The target is an HTH Mu-type domain-containing protein from Pseudomonas.

Target sequence: MAIPITGASPTEVIERARQLGLSKWPIRAGRTKEGHWVHHYSITSDELIAYIDSLLVRQWKKNT

Starting binder, a minibinder: SNLSSYENFSPKEKKEFRREERKNKKRVKKAKTYREAKEIIKRFIYKFSKFGILVMKAALQLVNAFAGGDSEEVKRILKLFPQ

Folding the sequences together gives this model.
Amino acid sequence: MAIPITGASPTEVIERARQLGLSKWPIRAGRTKEGHWVHHYSITSDELIAYIDSLLVRQWKKNT
Amino acid sequence: SNLSSYENFSPKEKKEFRREERKNKKRVKKAKTYREAKEIIKRFIYKFSKFGILVMKAALQLVNAFAGGDSEEVKRILKLFPQ
Repeated sequence: MAIPITGASPTEVIERARQLGLSKWPIRAGRTKEGHWVHHYSITSDELIAYIDSLLVRQWKKNT
Repeated sequence: SNLSSYENFSPKEKKEFRREERKNKKRVKKAKTYREAKEIIKRFIYKFSKFGILVMKAALQLVNAFAGGDSEEVKRILKLFPQ
């Protein structure tokens, strides 16, 4: 699936993508109508599930 | 065409996606363990994987619901997506 991530600069977009576990190169890059930077990332269902799992584990540990 | 992949889906598919999202939000709020919540969200992702960014956003909202609706980490992550 293709996931668009936006930001005020290419550096901000890269940082936001890393926060989502997207440490790979984007498949497409560009600008929005509002002038923001956008990168598109390809992610599989299994990659998304692994990311979600990591978030769930963190939430559960906080509630121990 | 743009960032919204749901525009390429039938009205029936869109309605089912939103119904299942609401149903699973209630189920994850009642989940006792992260493993139970993981299974709910995993099945949802597999079922609606063709919905692209919409399923990713919905999955993150389900994580937030599991956390009691107040996860600052998940709220920050959700702001990374275009509106």

All structures and binding outcomes here are computer predictions, not laboratory measurements.

## Step 1: G52N and I53V

Which way does binding move when the binder takes on G52N and I53V?

Prediction: Neither way.

Binder G52 only grazes target M1 and I3, whereas asparagine rests against M1 and hydrogen-bonds to the backbone of target A2. Trimming I53 to valine keeps target P4 but loses I3. Gains and losses may cancel, and the starting design stays.

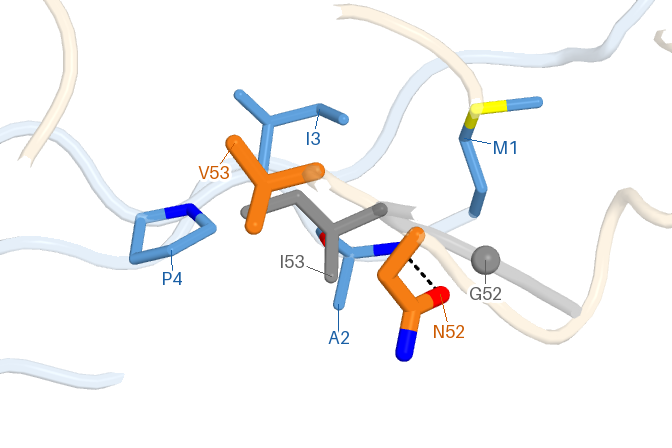
G52N and I53V near target M1, A2, I3 and P4, with old side chains gray, new ones orange and target residues blue. These views use one predicted model apiece and draw its polar contacts as dashes; the text goes by what most predictions agree on, which may be fewer bonds.

## Step 2: Y46H and A59K

Is the Y46H, A59K variant a stronger binder than the best design so far, or a weaker one?

Prediction: Much weaker.

No reliable complex emerges. Binder Y46 had lain against target S45 and I49 and hydrogen-bonded to D46, while A59, in helix 3, met target I52. A long, charged lysine plausibly suits that greasy spot poorly, but either mutation could be responsible. Both are dropped.

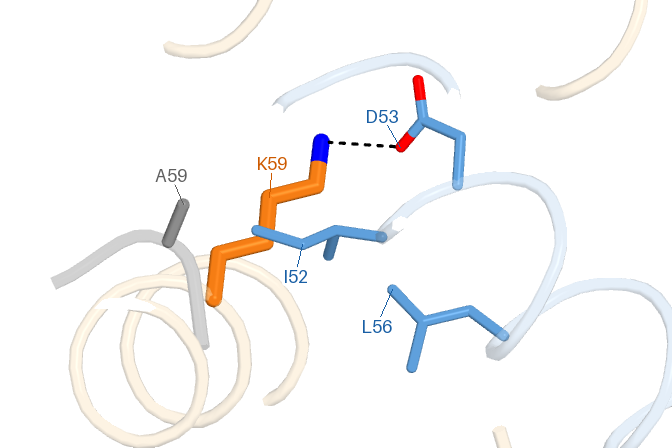
A59K beside target I52, D53 and L56.

## Step 3: Y34F and S49N

Could you say whether Y34F with S49N is favorable for binding?

Prediction: Neutral.

In helix 2, removing the hydroxyl of Y34 preserves contact with target L56 and V57, though not W60. N49 hydrogen-bonds to target S45, which serine only brushed. Neither mutation is kept.

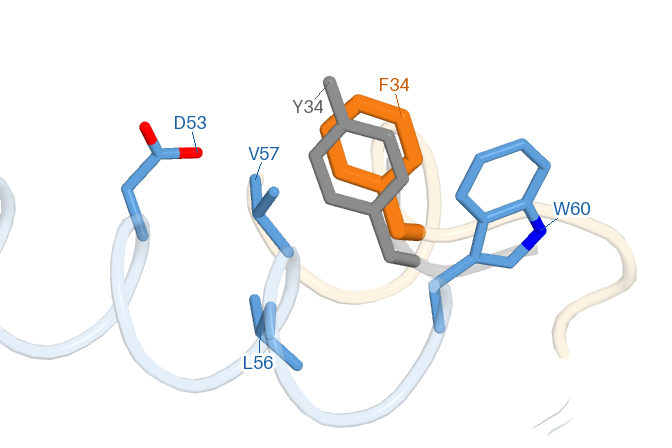
Y34F among target D53, L56, V57 and W60.

## Step 4: F9A and Y34R

In which direction do F9A and Y34R shift binding?

Prediction: No appreciable shift.

Binder loop position 9 has no lasting target contact either way. R34 gives up target W60, still reaches L56 and V57, and forms a salt bridge with D53. An aromatic ring therefore seems optional here. The starting design remains.

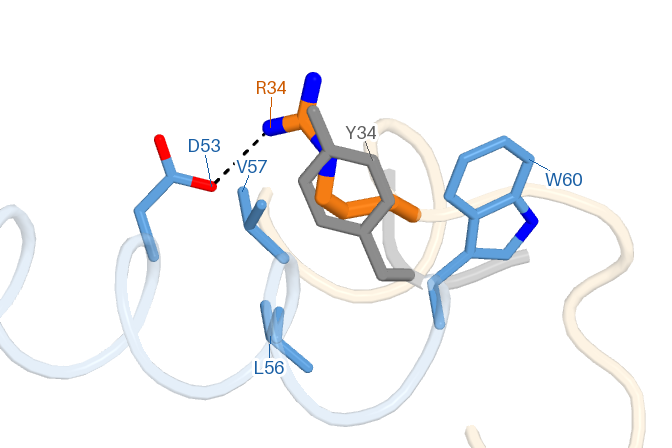
Y34R with target D53, L56, V57 and W60.

## Step 5: I77L and F81M

Do I77L and F81M make a stronger binder or a weaker one?

Prediction: A stronger one.

In helix 4, L77 touches target L20 and L55, just as isoleucine did. M81, in the following loop, keeps target L20 but releases I3, and binder E73 gains target L55. Leucine's different branching may fit this hydrophobic patch better, though the mutations are not separated. Both carry forward.

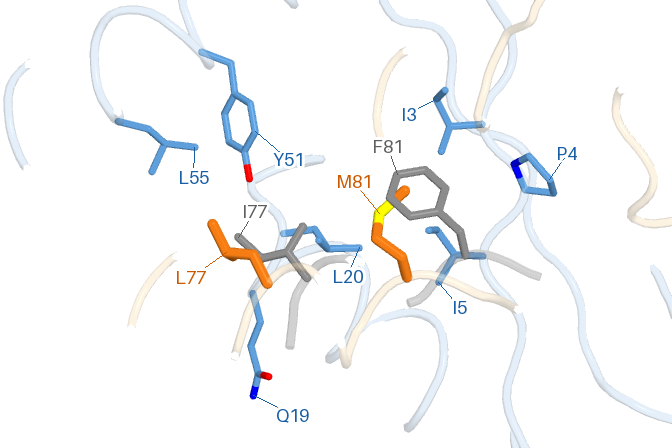
I77L and F81M near target I3, Q19, L20 and L55.

## Step 6: K42L and A59W

Is the pairing of K42L and A59W favorable?

Prediction: No, strongly unfavorable.

The model cannot place this binder with confidence. Binder K42 had leaned on target I49, and A59 on target I52. Both larger replacements at 59 accompany a steep decline, suggesting little room there, although each comes with another mutation. The step 5 design stays.

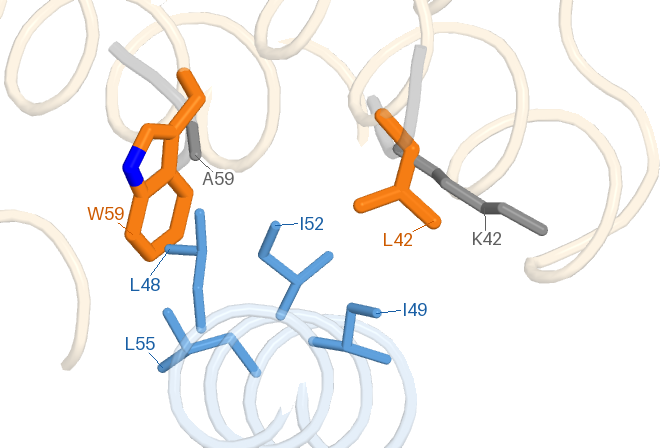
K42L and A59W by target L48, I49, I52 and L55.

## Step 7: G52Y and V63K

Where does binding go with G52Y and V63K?

Prediction: Sharply downward.

The bound arrangement becomes uncertain. Binder G52 had only skimmed the target, but V63 had nestled among target I52, L55 and L56. Burying a lysine charge there is a likely cost, though the tyrosine may contribute. Both are discarded.

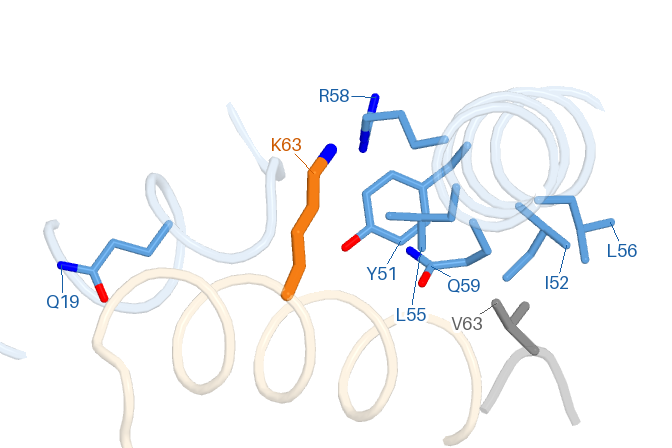
V63K, overlaid on the earlier design's pose, near target I52, L55, L56 and Q59.

## Step 8: Y46R

Is the Y46R variant stronger or weaker than the best design so far?

Prediction: About equivalent.

Arginine replaces tyrosine's hydrogen bond to target D46 with a salt bridge, keeping I49 and losing S45. The charges match, but the exchange appears even, and it is not adopted here.

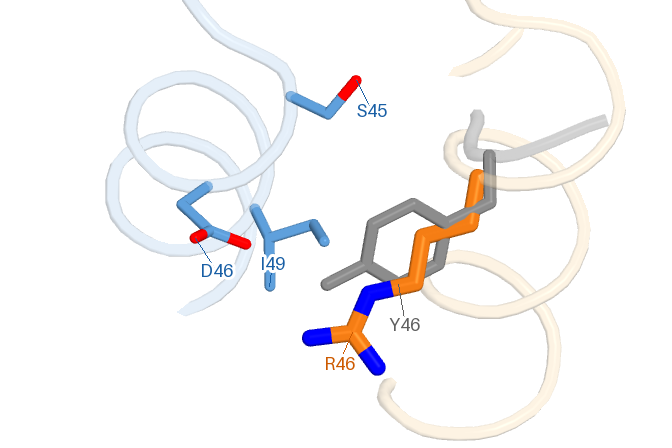
Y46R facing target S45, D46 and I49.

## Step 9: L3E and L60I

Would you call L3E with L60I favorable?

Prediction: Neither favorable nor harmful.

Binder L3 lies against target P4 and T6, contacts that glutamate abandons. In helix 3, I60 settles against target Y51, which leucine scarcely reached. One change may offset the other, and neither is retained.

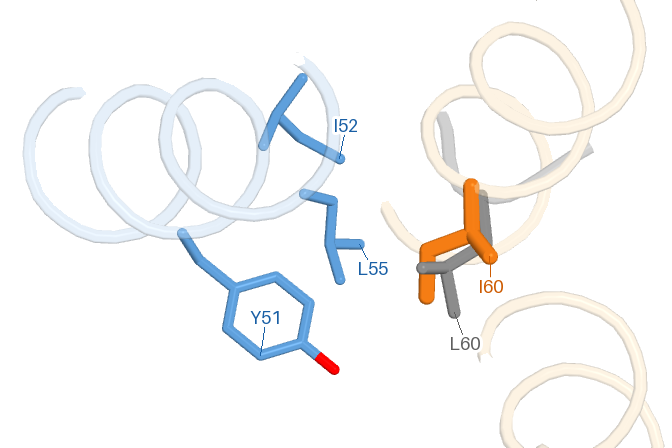
L60I near target Y51, I52 and L55.

## Step 10: M56Q and R76W

Do M56Q and R76W move binding up or down?

Prediction: Far down.

Binder M56 sits among target I3, L48 and Y51. Polar glutamine loses Y51 and hydrogen-bonds to the backbone of target A2. W76 meets target T6, whereas arginine hovered near Q19. Binder I53 also loses target I3 and P4, and binder L77 loses target L20. The binder appears to shift off its hydrophobic footing, and the pair is dropped.

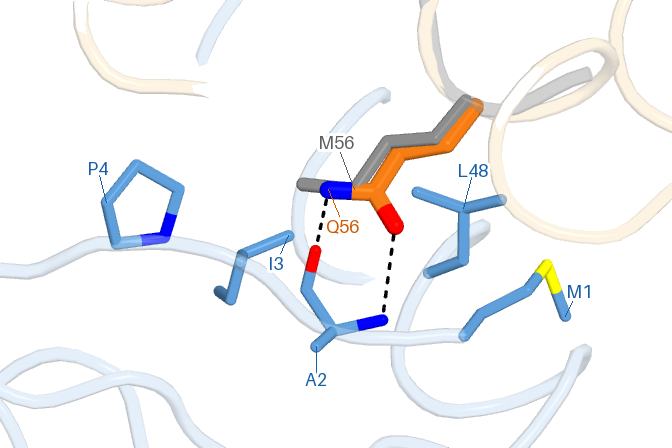
M56Q near target A2, I3 and L48, with the old binder overlaid on the new pose.

## Step 11: I53F and P82F

Which describes the I53F, P82F variant, stronger or weaker?

Prediction: Weaker.

Binder F53 touches target I3 and P4 as isoleucine did, while F82 loses proline's faint contact with target P4, I5 and T6. These small differences do not clearly explain the decline. Neither mutation is kept.

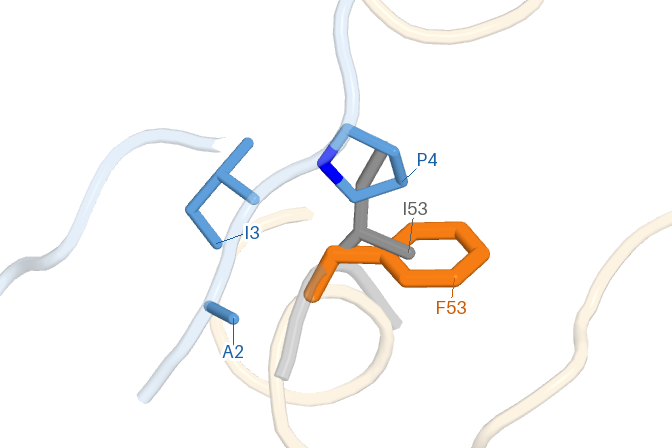
I53F beside target A2, I3 and P4.

## Step 12: N2Q

Is N2Q a favorable change?

Prediction: Neutral.

Binder N2 only brushes target T32 and K33, and glutamine makes no persistent contact. This end of the chain probably contributes little, and N2 stays.

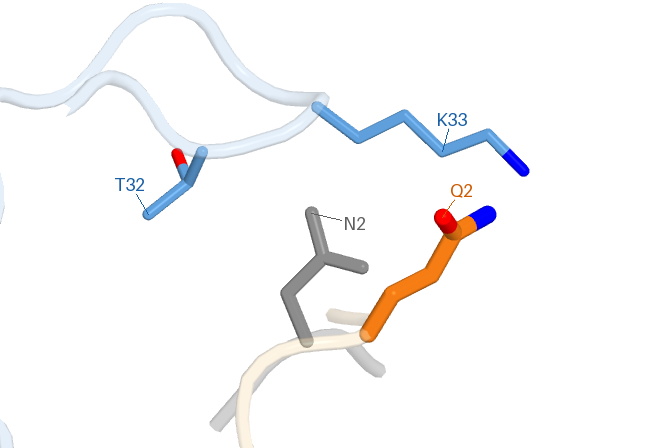
N2Q near target T32 and K33.

## Step 13: G52W

Which direction does binding take with G52W?

Prediction: It stays about level.

Tryptophan reaches from its loop to target M1, I43 and L48, well beyond glycine's range. However, binder I53 loses target P4, and binder M56 trades target I3 for L20. The ring seems to rearrange the interface without improving it, so G52 remains.

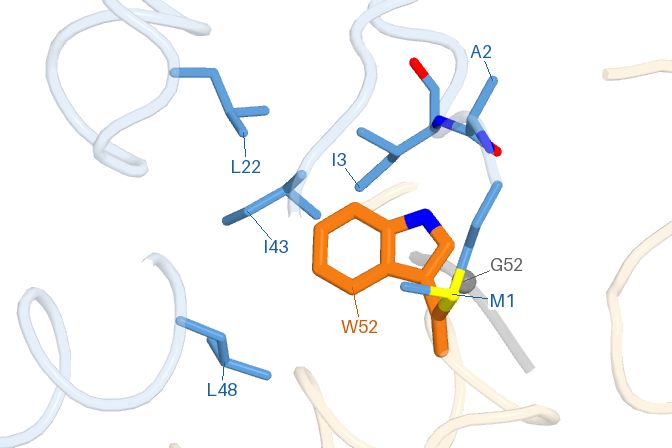
G52W among target M1, I3, I43 and L48.

## Step 14: M56K and P82W

Do M56K and P82W give a stronger or a weaker binder?

Prediction: A far weaker one.

No dependable binding mode is found. Binder P82 had only light contact, whereas M56 lay against target I3, L48 and Y51. Along with step 10, this suggests that position 56 needs a nonpolar side chain, though W82 may share the blame. Both are set aside.

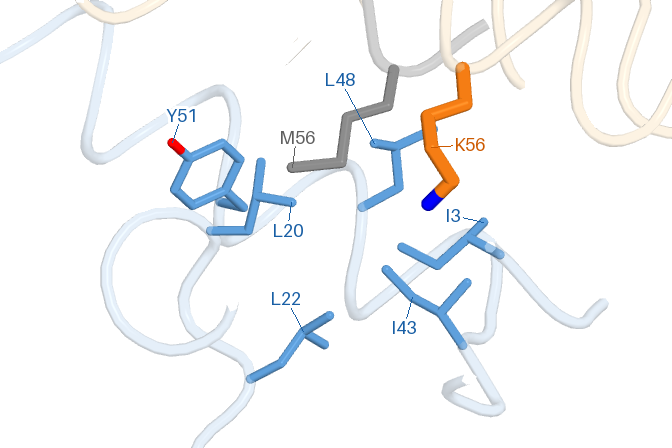
M56K amid target I3, L20, L48 and Y51.

## Step 15: Y46R and K79N

Could you say whether Y46R with K79N is favorable?

Prediction: Yes, favorable.

Binder R46 again forms a salt bridge with target D46 and touches I49. Position 79, in helix 4, has no stable target contact before or after. Since Y46R alone is predicted to be neutral, K79N or the combination seems to matter, for reasons the contacts do not reveal. Both carry forward.

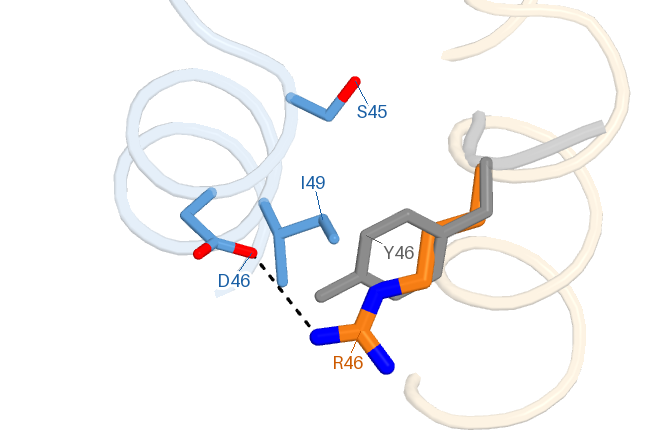
Y46R next to target S45, D46 and I49.

## Step 16: T33Y and G52F

How does binding move with T33Y and G52F?

Prediction: Steeply downward.

Binder Y33 rests on target W60, which threonine merely grazed, and F52 reaches target M1, I3, I43 and L48. Meanwhile, binder E73 loses its hydrogen bond to target Q59, and binder M81 leaves target L20. Those losses may outweigh the additions. Bulk at 52 alone is a doubtful explanation, since tryptophan is tolerated. The step 15 design stays.

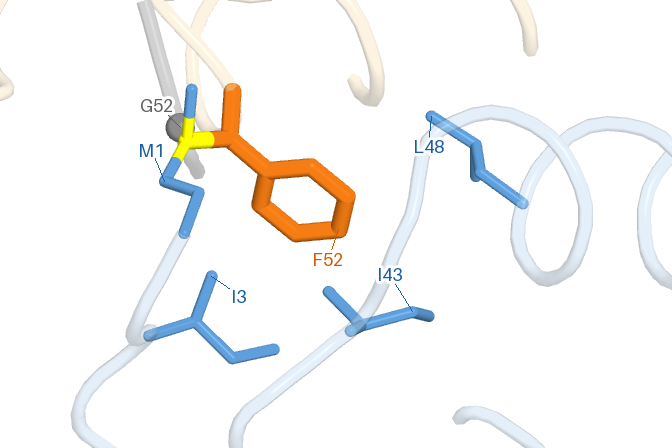
G52F with target M1, I3, I43 and L48.

## Step 17: M81F

Is the M81F variant stronger or weaker than the best design so far?

Prediction: Stronger.

The restored phenylalanine touches target L20, as methionine did. Binder L60 gains target I52 and binder R76 hydrogen-bonds to target Q19, although binder M56 loses target Y51. The rigid ring may seat the binder better, which hints that I77L drives the gain in step 5. M81F is kept.

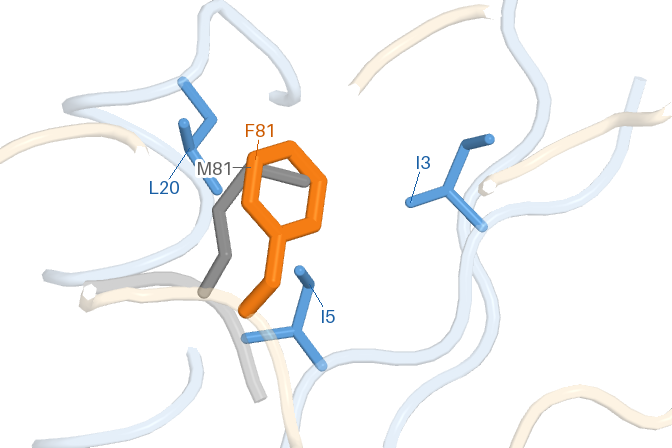
M81F near target I3, I5 and L20.

## Step 18: F81Y

Is F81Y favorable for binding?

Prediction: No, markedly unfavorable.

Tyrosine keeps target L20 and adds I3, but binder V55, L60 and V63 lose target M1, I52 and L55, respectively. The added hydroxyl probably sits poorly in these nonpolar surroundings and displaces helix 3. F81 stays.

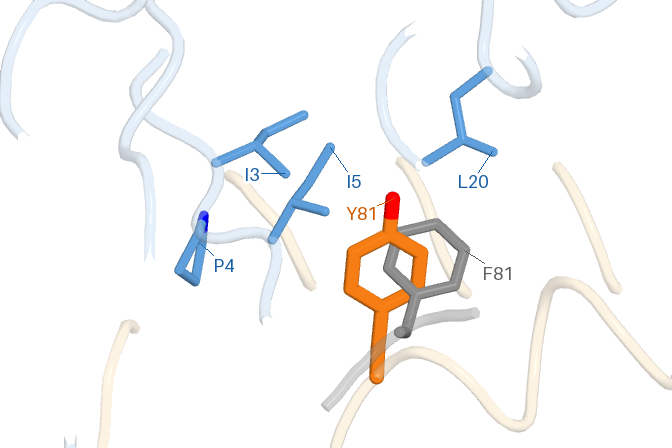
F81Y beside target I3, P4, I5 and L20.

## What the predictions favor

The best design overall comes from step 17. It differs from the start by Y46R, I77L and K79N, and is predicted to bind far better, with a confidently modelled interface.

Final sequence: SNLSSYENFSPKEKKEFRREERKNKKRVKKAKTYREAKEIIKRFIRKFSKFGILVMKAALQLVNAFAGGDSEEVKRLLNLFPQ

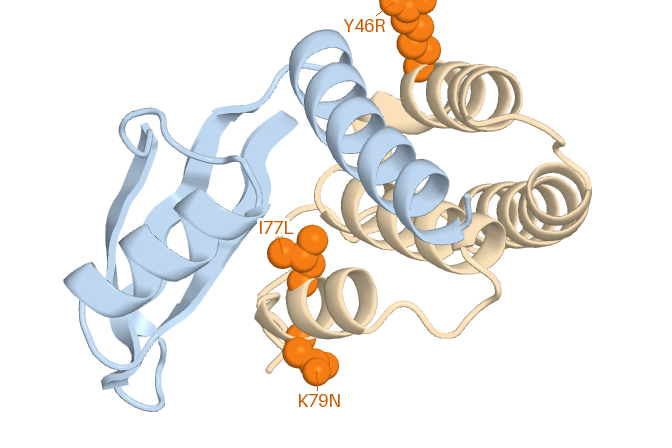
The final complex, with the target pale blue, the binder pale orange and side chains that differ from the start as orange spheres.

The predictions favor a closely fitted hydrophobic core. Binder I41, I45, A59, L60 and V63 cover the target helix bearing L48, I49, I52, L55 and L56. Binder I53 and M56 meet target I3, while binder M56, L77, L80 and F81 gather around target L20. Position 59 appears best small, 56 and 63 nonpolar, 77 leucine and 81 phenylalanine.

Around this core, the model pairs complementary charges: binder K38 with target D53, binder R46 with target D46, and binder E73 with target R58 and K62. Binder S71 and E73 hydrogen-bond to target Q59. Position 34 accepts aromatic side chains or arginine, and asparagine at 79 is favored alongside R46.

The clearest thing to avoid is tyrosine at 81. Paired mutations also argue, less directly, against bulk at 59 and polar or charged side chains at 56 and 63. Extra contacts at positions such as 52 bring no predicted benefit, so the predictions favor preserving the core's fit over enlarging the interface.